Scientist: The target is a flavodoxin-like domain-containing protein from Spirochaetota, with this sequence: MKVCVLYAPATKENGKIKEIANSLSEGIASQGHQVDVFDMSLENGKIVSYYDYLVVGTETNTFFGGKIPPVVASFLKSAGSISGKRCLAFVTKGGVRSMKTLQALMKTMESEGMYLKKSELITKSDYAKAVGKHLKVSI

The starting minibinder is: NEFKEELEKVPFTSSQANYLRHLALELYKLNPKKAKELLEELKKVVKSGDKKKMKKFEKKLEKEIEKQ

Computed backbone of the complex, before any changes:
């Protein structure tokens, strides 16, 4: 299967979410899938409709839970045909504020017609790798 | 973990249902006994697909977490 992992940092400090996204990708790839990883904030007009499964992730803002970077919506609106696409949503950090951020992310993905299969709060790279290793992409 | 295993039996395929799943897991970390007491109600509410019932249960779980 072909999988795309898309992430959007909440601030210019993007090292942790990039590390988590890469670890998640390594876990998915360990199942034998082809996995590409992109920072949505660095892409312009990228089409992802040909992937079989999409992973979309972001970070919780330190002051305002329940908000996500605007680039997530703009990226997904221009990403090609993604309605009905199976997906995983994730947010880095735990707690109620991050759960609100995850809810906002999932609502954005649903507004594009994506088929939400799983969601995760991921604070550590080893957990990210485990999530990727057990992700059911084919169903 | 029996609690996590029981949650895996529930189809959390919407943003609202997934939010409930995460609230339940957070409550389990803080007060496992209370989370287990609410598990069957959670399953019924999610399976019902009733957005109003799910919203009410969200608030119930949020309040329980705040008590901890």

Every structure and binding verdict here comes from computation rather than experiment.

Does p.Phe12Val with p.Ser15Thr hurt the binder's binding?

Colleague: Yes, the pair hurts predicted binding, so the start remains the incumbent, our best design so far. The edits shrink a loop side chain and add a branched one in helix 2. Neither design docks convincingly, so contacts cannot explain the loss.

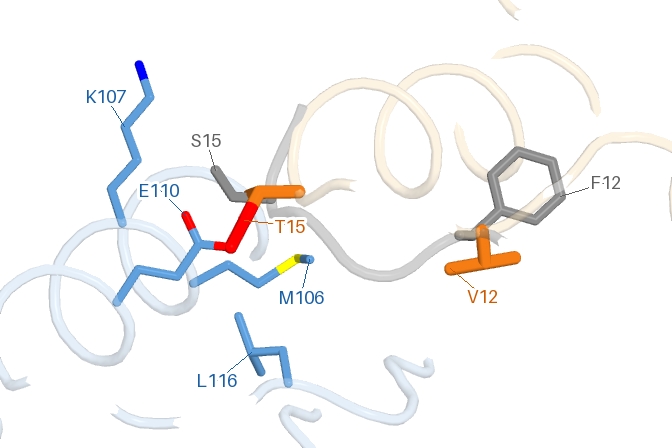
Binder edits p.Phe12Val and p.Ser15Thr, with old side chains gray, new ones orange, and target Met106, Lys107, Glu110 and Leu116 blue. In every panel, a dashed line is a polar contact in that particular model; the text goes by what most predictions agree on, which may be fewer bonds.

Scientist: What is your best estimate for p.Tyr19Arg with p.Glu58Arg: do they strengthen, weaken or preserve binding?

Colleague: They weaken it, by this estimate. Helices 2 and 4 both become more positive, but with no reliable placement before or after, I cannot say why that fares worse.

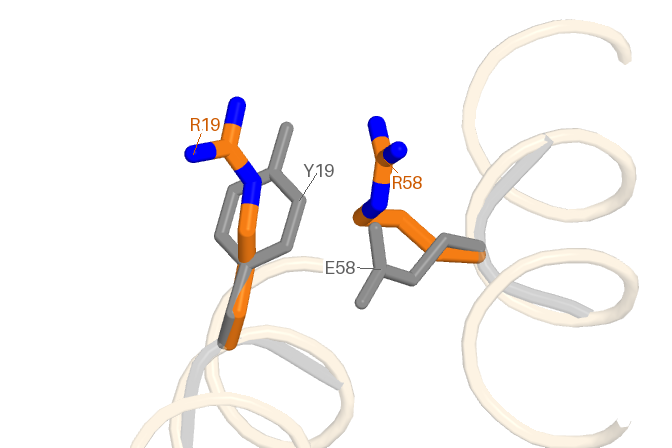
Binder edits p.Tyr19Arg and p.Glu58Arg, with the old binder laid onto the new pose.

Scientist: Is p.Asn18His with p.His22Asp favourable or unfavourable for binding?

Colleague: Neither; the prediction looks about neutral, and we keep the start. These helix 2 edits leave the binder's position just as uncertain.

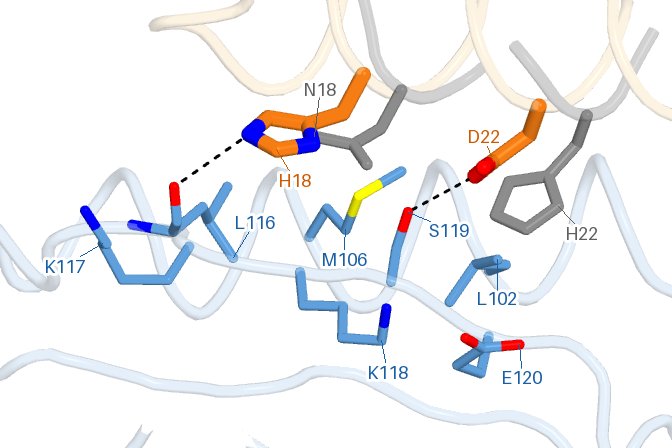
Binder edits p.Asn18His and p.His22Asp, with target Leu102, Met106 and Leu116 through Glu120.

Scientist: Rate p.Ser15His as a modification.

Colleague: Beneficial, most likely, and it becomes the incumbent. The binder now has a definite modelled position. Its His15, in helix 2, rests against Met106, Lys107 and Glu110 on a target helix, and hydrogen-bonds to that glutamate through both backbone and side chain. I infer that the ring combines packing surface with a polar reach that serine lacks.

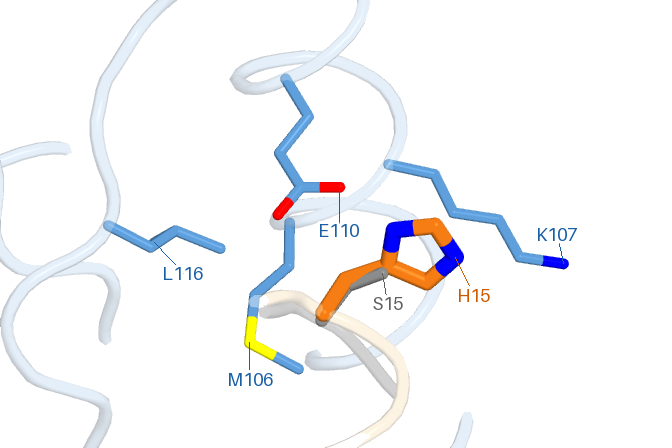
Binder edit p.Ser15His, with target Met106, Lys107, Glu110 and Leu116.

Scientist: Would p.His15Asp be preferred over the incumbent for engaging the target?

Colleague: No, the incumbent is predicted to bind far better. The variant loses its defined placement. Aspartate removes the ring and would put a negative charge beside target Glu110, plausibly replacing a hydrogen bond with repulsion.

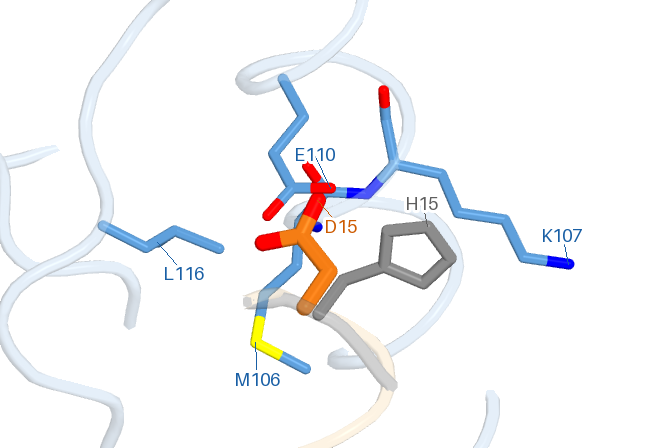
The p.His15Asp variant laid onto the earlier pose, with target Met106, Lys107, Glu110 and Leu116.

Scientist: How should p.Glu2Lys with p.His15Ser rank against the incumbent?

Colleague: Below it in predicted binding. Binder Glu2, in helix 1, has no consistent target contact, while restoring Ser15 removes the ring beside target Glu110. Docking is uncertain again, as at the start, so I suspect the reversion, though this trial does not separate the edits.

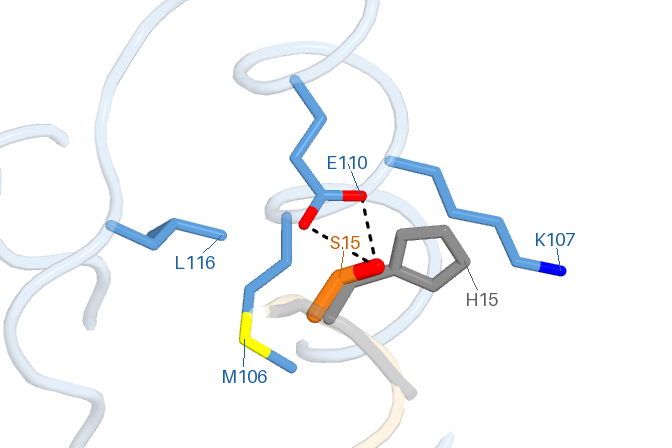
Binder edit p.His15Ser, with target Met106, Lys107, Glu110 and Leu116.

Scientist: Does p.Ser14Arg hurt binding?

Colleague: Yes, the predicted loss is large. Binder Ser14 sits in a loop and only grazes target Glu110 and Leu116. Arginine could in principle pair with that glutamate, yet the variant has no dependable binding position. There may be too little room for it.

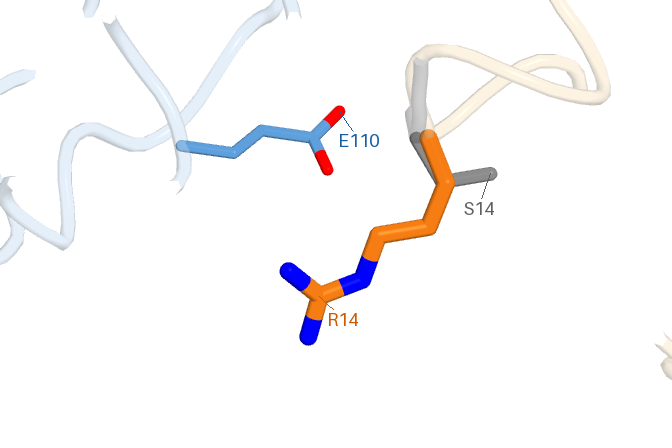
Binder edit p.Ser14Arg, with target Glu110.

Scientist: Would you estimate that p.Gln16Arg strengthens, weakens or preserves binding?

Colleague: Weakens, by this estimate. Binder Gln16, in helix 2, just brushes target Glu110, and with arginine the docking becomes unreliable. So faint a contact does not explain the loss, but a nearby opposite charge is evidently no guarantee of improvement.

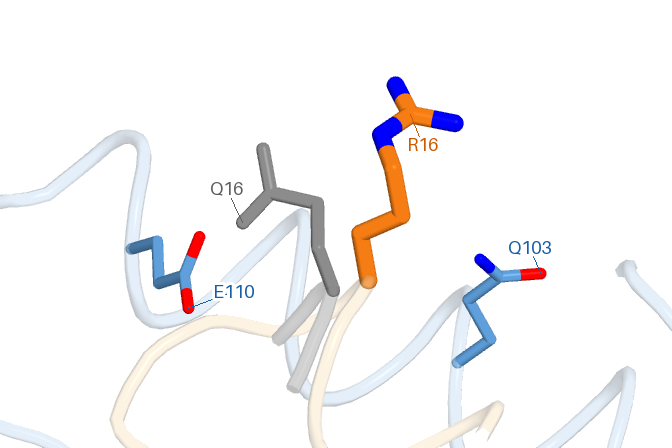
Binder edit p.Gln16Arg, with target Gln103 and Glu110.

Scientist: State whether p.Arg21Tyr with p.His22Gln is favourable or unfavourable.

Colleague: Unfavourable, the prediction says. In binder helix 2, Arg21 only skims target Ser119. Its neighbour His22 lies against target Met99, Leu102 and Glu120, and hydrogen-bonds to the backbone and side chain of Ser119. The variant cannot be placed confidently, and either edit could be responsible.

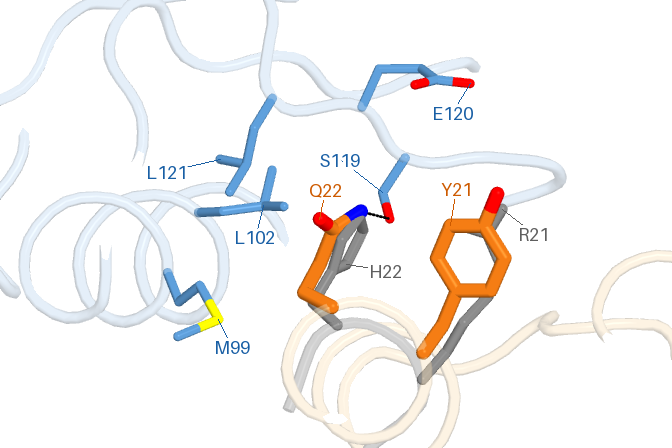
Binder edits p.Arg21Tyr and p.His22Gln, with target Met99, Leu102, Ser119 and Glu120.

Scientist: How do you rate p.His22Gln alone?

Colleague: Harmful, most likely. This edit is enough to unsettle the modelled complex. Glutamine can form hydrogen bonds, but its flexible chain probably cannot match a ring that both reaches target Ser119 and fits against Met99 and Leu102.

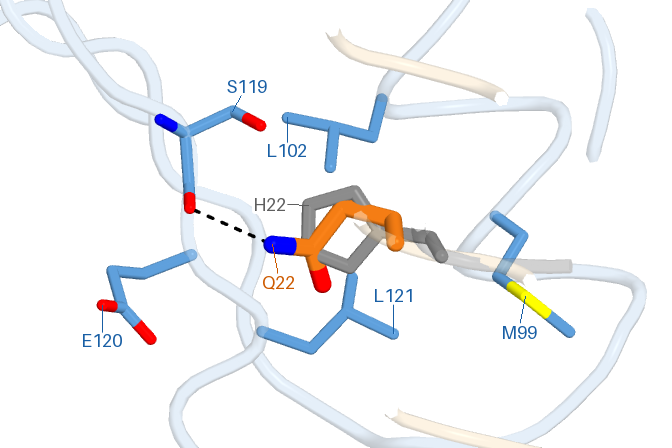
Binder edit p.His22Gln, with target Met99, Leu102, Ser119 and Glu120.

Scientist: Would p.Ser14Trp be preferred over the incumbent?

Colleague: No, the incumbent is expected to bind much better. Serine's light contact with target Glu110 and Leu116 gives way to uncertain docking. Since arginine and tryptophan both fare badly despite different chemistry, I infer that this binder loop needs something small, or serine's particular influence on its shape.

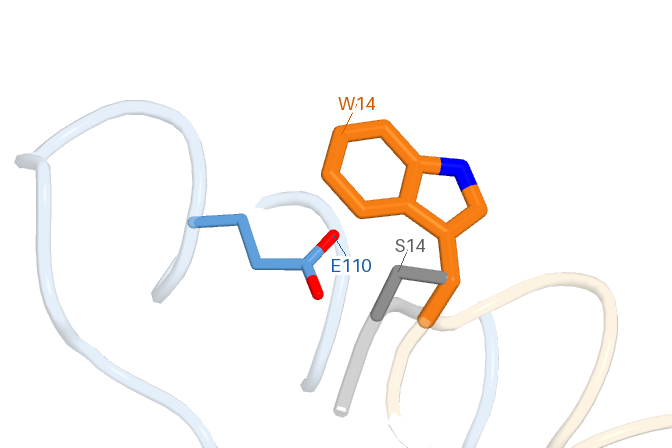
Binder edit p.Ser14Trp, with target Glu110.

Scientist: Where does p.His15Phe with p.Glu58Asp rank?

Colleague: Below the incumbent in computed binding, and without a trustworthy placement. Phenylalanine keeps a ring, but that ring cannot hydrogen-bond to target Glu110. Binder Glu58, in helix 4, is shortened too, and it only just reaches target Gln103 to begin with. The blame cannot be divided.

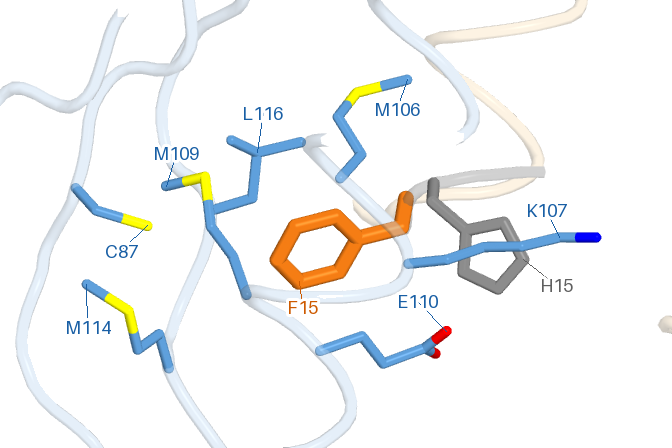
Binder edit p.His15Phe, with target residues including Met106, Lys107, Glu110 and Leu116.

Scientist: Does p.Glu26Tyr hurt binding?

Colleague: No, it helps predicted binding greatly, and joins His15 in the incumbent. Binder Glu26, in helix 2, packs only against target Met99; tyrosine also covers target Gly95 and Val96. A broad aromatic ring probably suits this nonpolar patch better than a carboxylate. Binder Asn18 also gains packing against target Leu116.

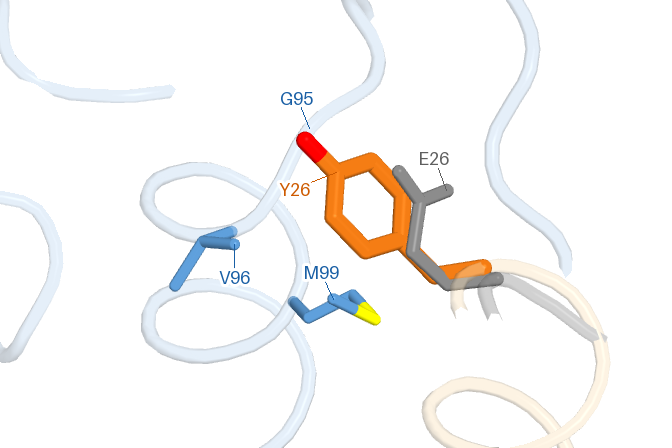
Binder edit p.Glu26Tyr, with target Gly95, Val96 and Met99.

Scientist: What is your best estimate for p.Asn18His with p.Leu42Phe?

Colleague: They strengthen binding, by this estimate, and both are carried forward. Binder His18 keeps asparagine's packing against target Met106, Leu116 and Ser119 and its hydrogen bond to Ser119. It adds contact with target Lys118 and a hydrogen bond to the Leu116 backbone. Binder position 42, in helix 3, makes no persistent target contact either way. That suggests His18 matters more, but its effect is not isolated.

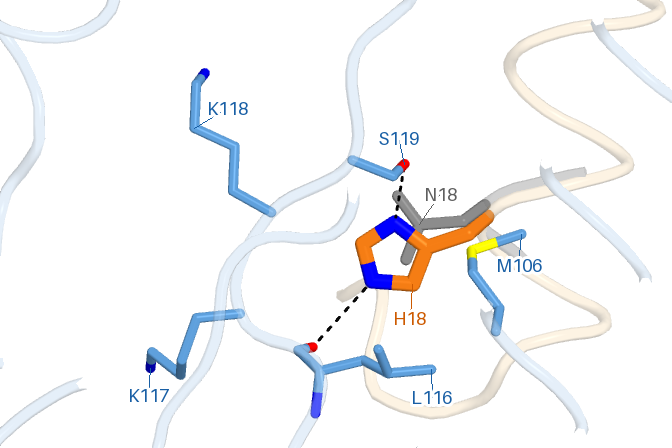
Binder edit p.Asn18His, with target Met106 and Leu116 through Ser119.

Scientist: Is p.His15Arg favourable or unfavourable?

Colleague: Unfavourable, as modelled. Arginine retains the packing against target Met106, Lys107 and Glu110 and the backbone hydrogen bond, while a salt bridge to Glu110 replaces the side-chain hydrogen bond. Elsewhere, binder Lys4 gains a hydrogen bond to target Tyr127, and binder Glu58 loses its bond to target Gln103. The local contacts do not explain the drop; perhaps the longer side chain shifts the binder.

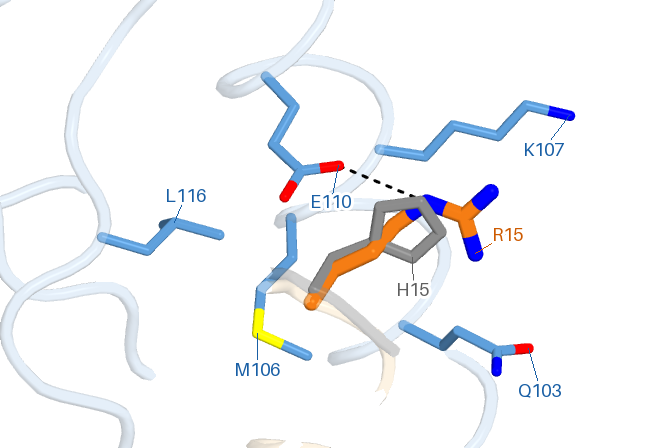
Binder edit p.His15Arg, with target Gln103, Met106, Lys107 and Glu110.

Scientist: Rate p.Phe12Val together with p.Leu23Pro.

Colleague: Very harmful, most likely. In the model, binder Val12 loses phenylalanine's faint contact with target Leu116. Binder Pro23 still meets target Met99, but proline lacks a backbone amide hydrogen and may distort helix 2. Binder Thr13 loses its packing against target Tyr115, and binder His22 its bond to the target Ser119 backbone. Binder Lys4 gains a salt bridge to target Glu120 and a hydrogen bond to Tyr127, but binder Glu8 brings a like charge near that glutamate. Neither edit is tested alone.

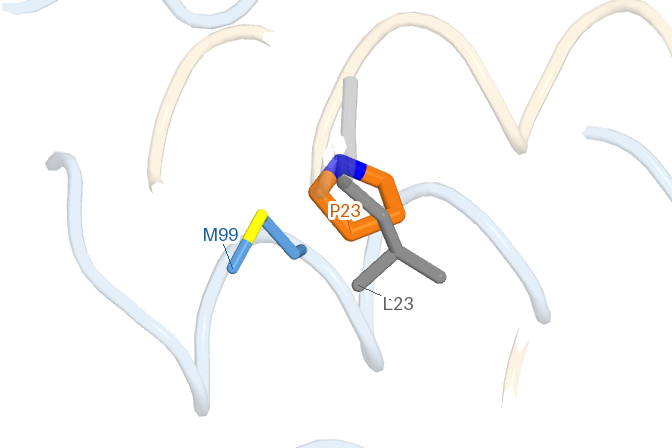
Binder edit p.Leu23Pro, with target Met99.

Scientist: Would p.Glu62Gln be preferred for engaging the target?

Colleague: No, the incumbent is predicted to bind better. Binder Glu62, in helix 4, forms a salt bridge with target Lys100, whereas glutamine makes no lasting contact. Binder Glu58 also loses its hydrogen bond to target Gln103. Since size hardly changes, the charge probably holds this helix against the target.

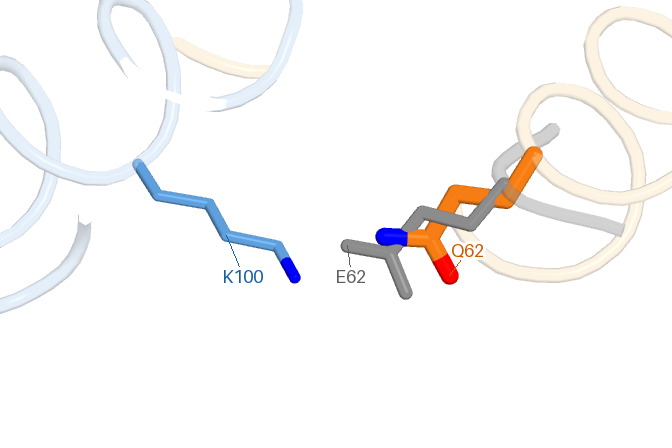
Binder edit p.Glu62Gln, with target Lys100.

Scientist: How should p.Tyr26Ser be ranked?

Colleague: Far below the incumbent in predicted binding. Serine still touches target Met99 but gives up Gly95 and Val96. Glutamate misses those same residues, which suggests that tyrosine's advantage lies in covering the patch, beyond simply removing a charge.

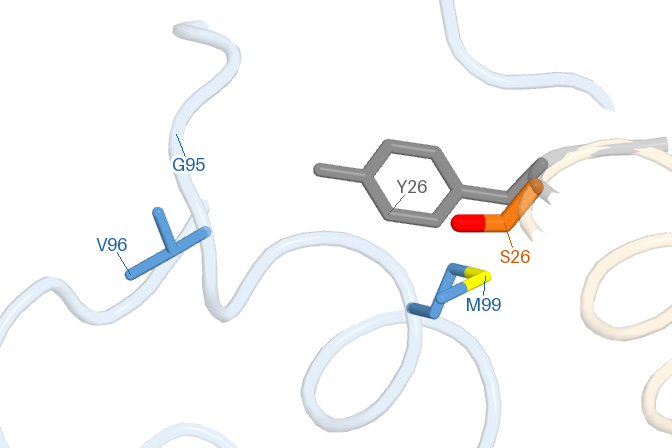
Binder edit p.Tyr26Ser, with target Gly95, Val96 and Met99.

Scientist: Does p.His22Tyr hurt binding?

Colleague: Yes, severely, according to the prediction. Binder His22 nestles among target Met99, Leu102, Ser119 and Glu120, hydrogen-bonding to the serine; with tyrosine, no clear binding position emerges. As glutamine also loses, the site seems to need histidine's particular size and hydrogen-bonding geometry.

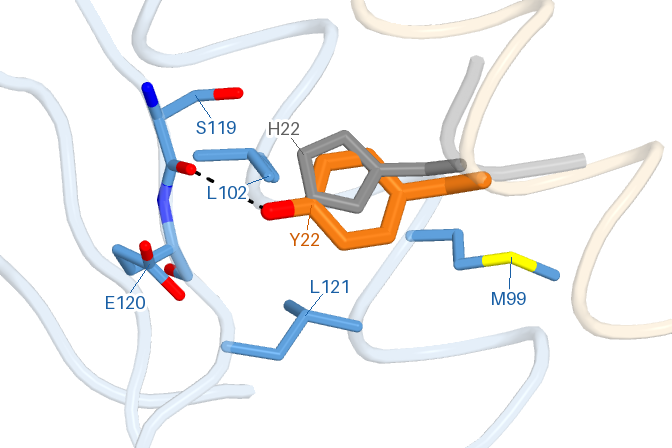
Binder edit p.His22Tyr, with target Met99, Leu102, Ser119 and Glu120.

Scientist: Which design is best overall?

Colleague: The one carrying p.Ser15His, p.Asn18His, p.Glu26Tyr and p.Leu42Phe. Its interface is confidently modelled, and it is predicted to bind far better than the start. Its sequence is: NEFKEELEKVPFTSHQAHYLRHLALYLYKLNPKKAKELLEEFKKVVKSGDKKKMKKFEKKLEKEIEKQ

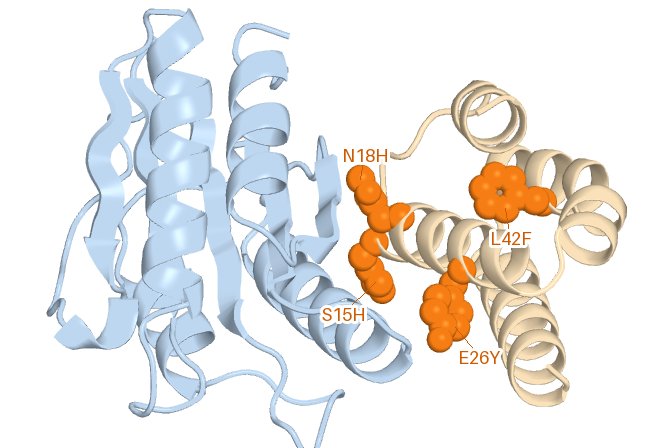
The whole final complex, with the target pale blue, the binder pale orange, and side chains that differ from the start as orange spheres.

Scientist: What does this target want from a binder?

Colleague: The predictions favour compact, hydrogen-bonding rings along binder helix 2: His15 at target Glu110, His18 at target Leu116 and Ser119, and His22 at target Ser119. They also favour a broad aromatic, binder Tyr26, over target Gly95, Val96 and Met99, and a negative charge at binder position 62 facing target Lys100.

Supporting contacts are less directly tested. Binder Tyr19 lies against target Met99, Lys100 and Gln103, binder Leu23 against target Met99, and binder Thr13 against target Tyr115. Binder Arg21 and Glu58 hydrogen-bond to target Ser119 and Gln103, respectively.

On the binder, the predictions argue against bulk at position 14, arginine at 15 or 16, aspartate at 15, glutamine or tyrosine at 22, shrinking Tyr26, neutralising Glu62 and, less certainly, proline within helix 2.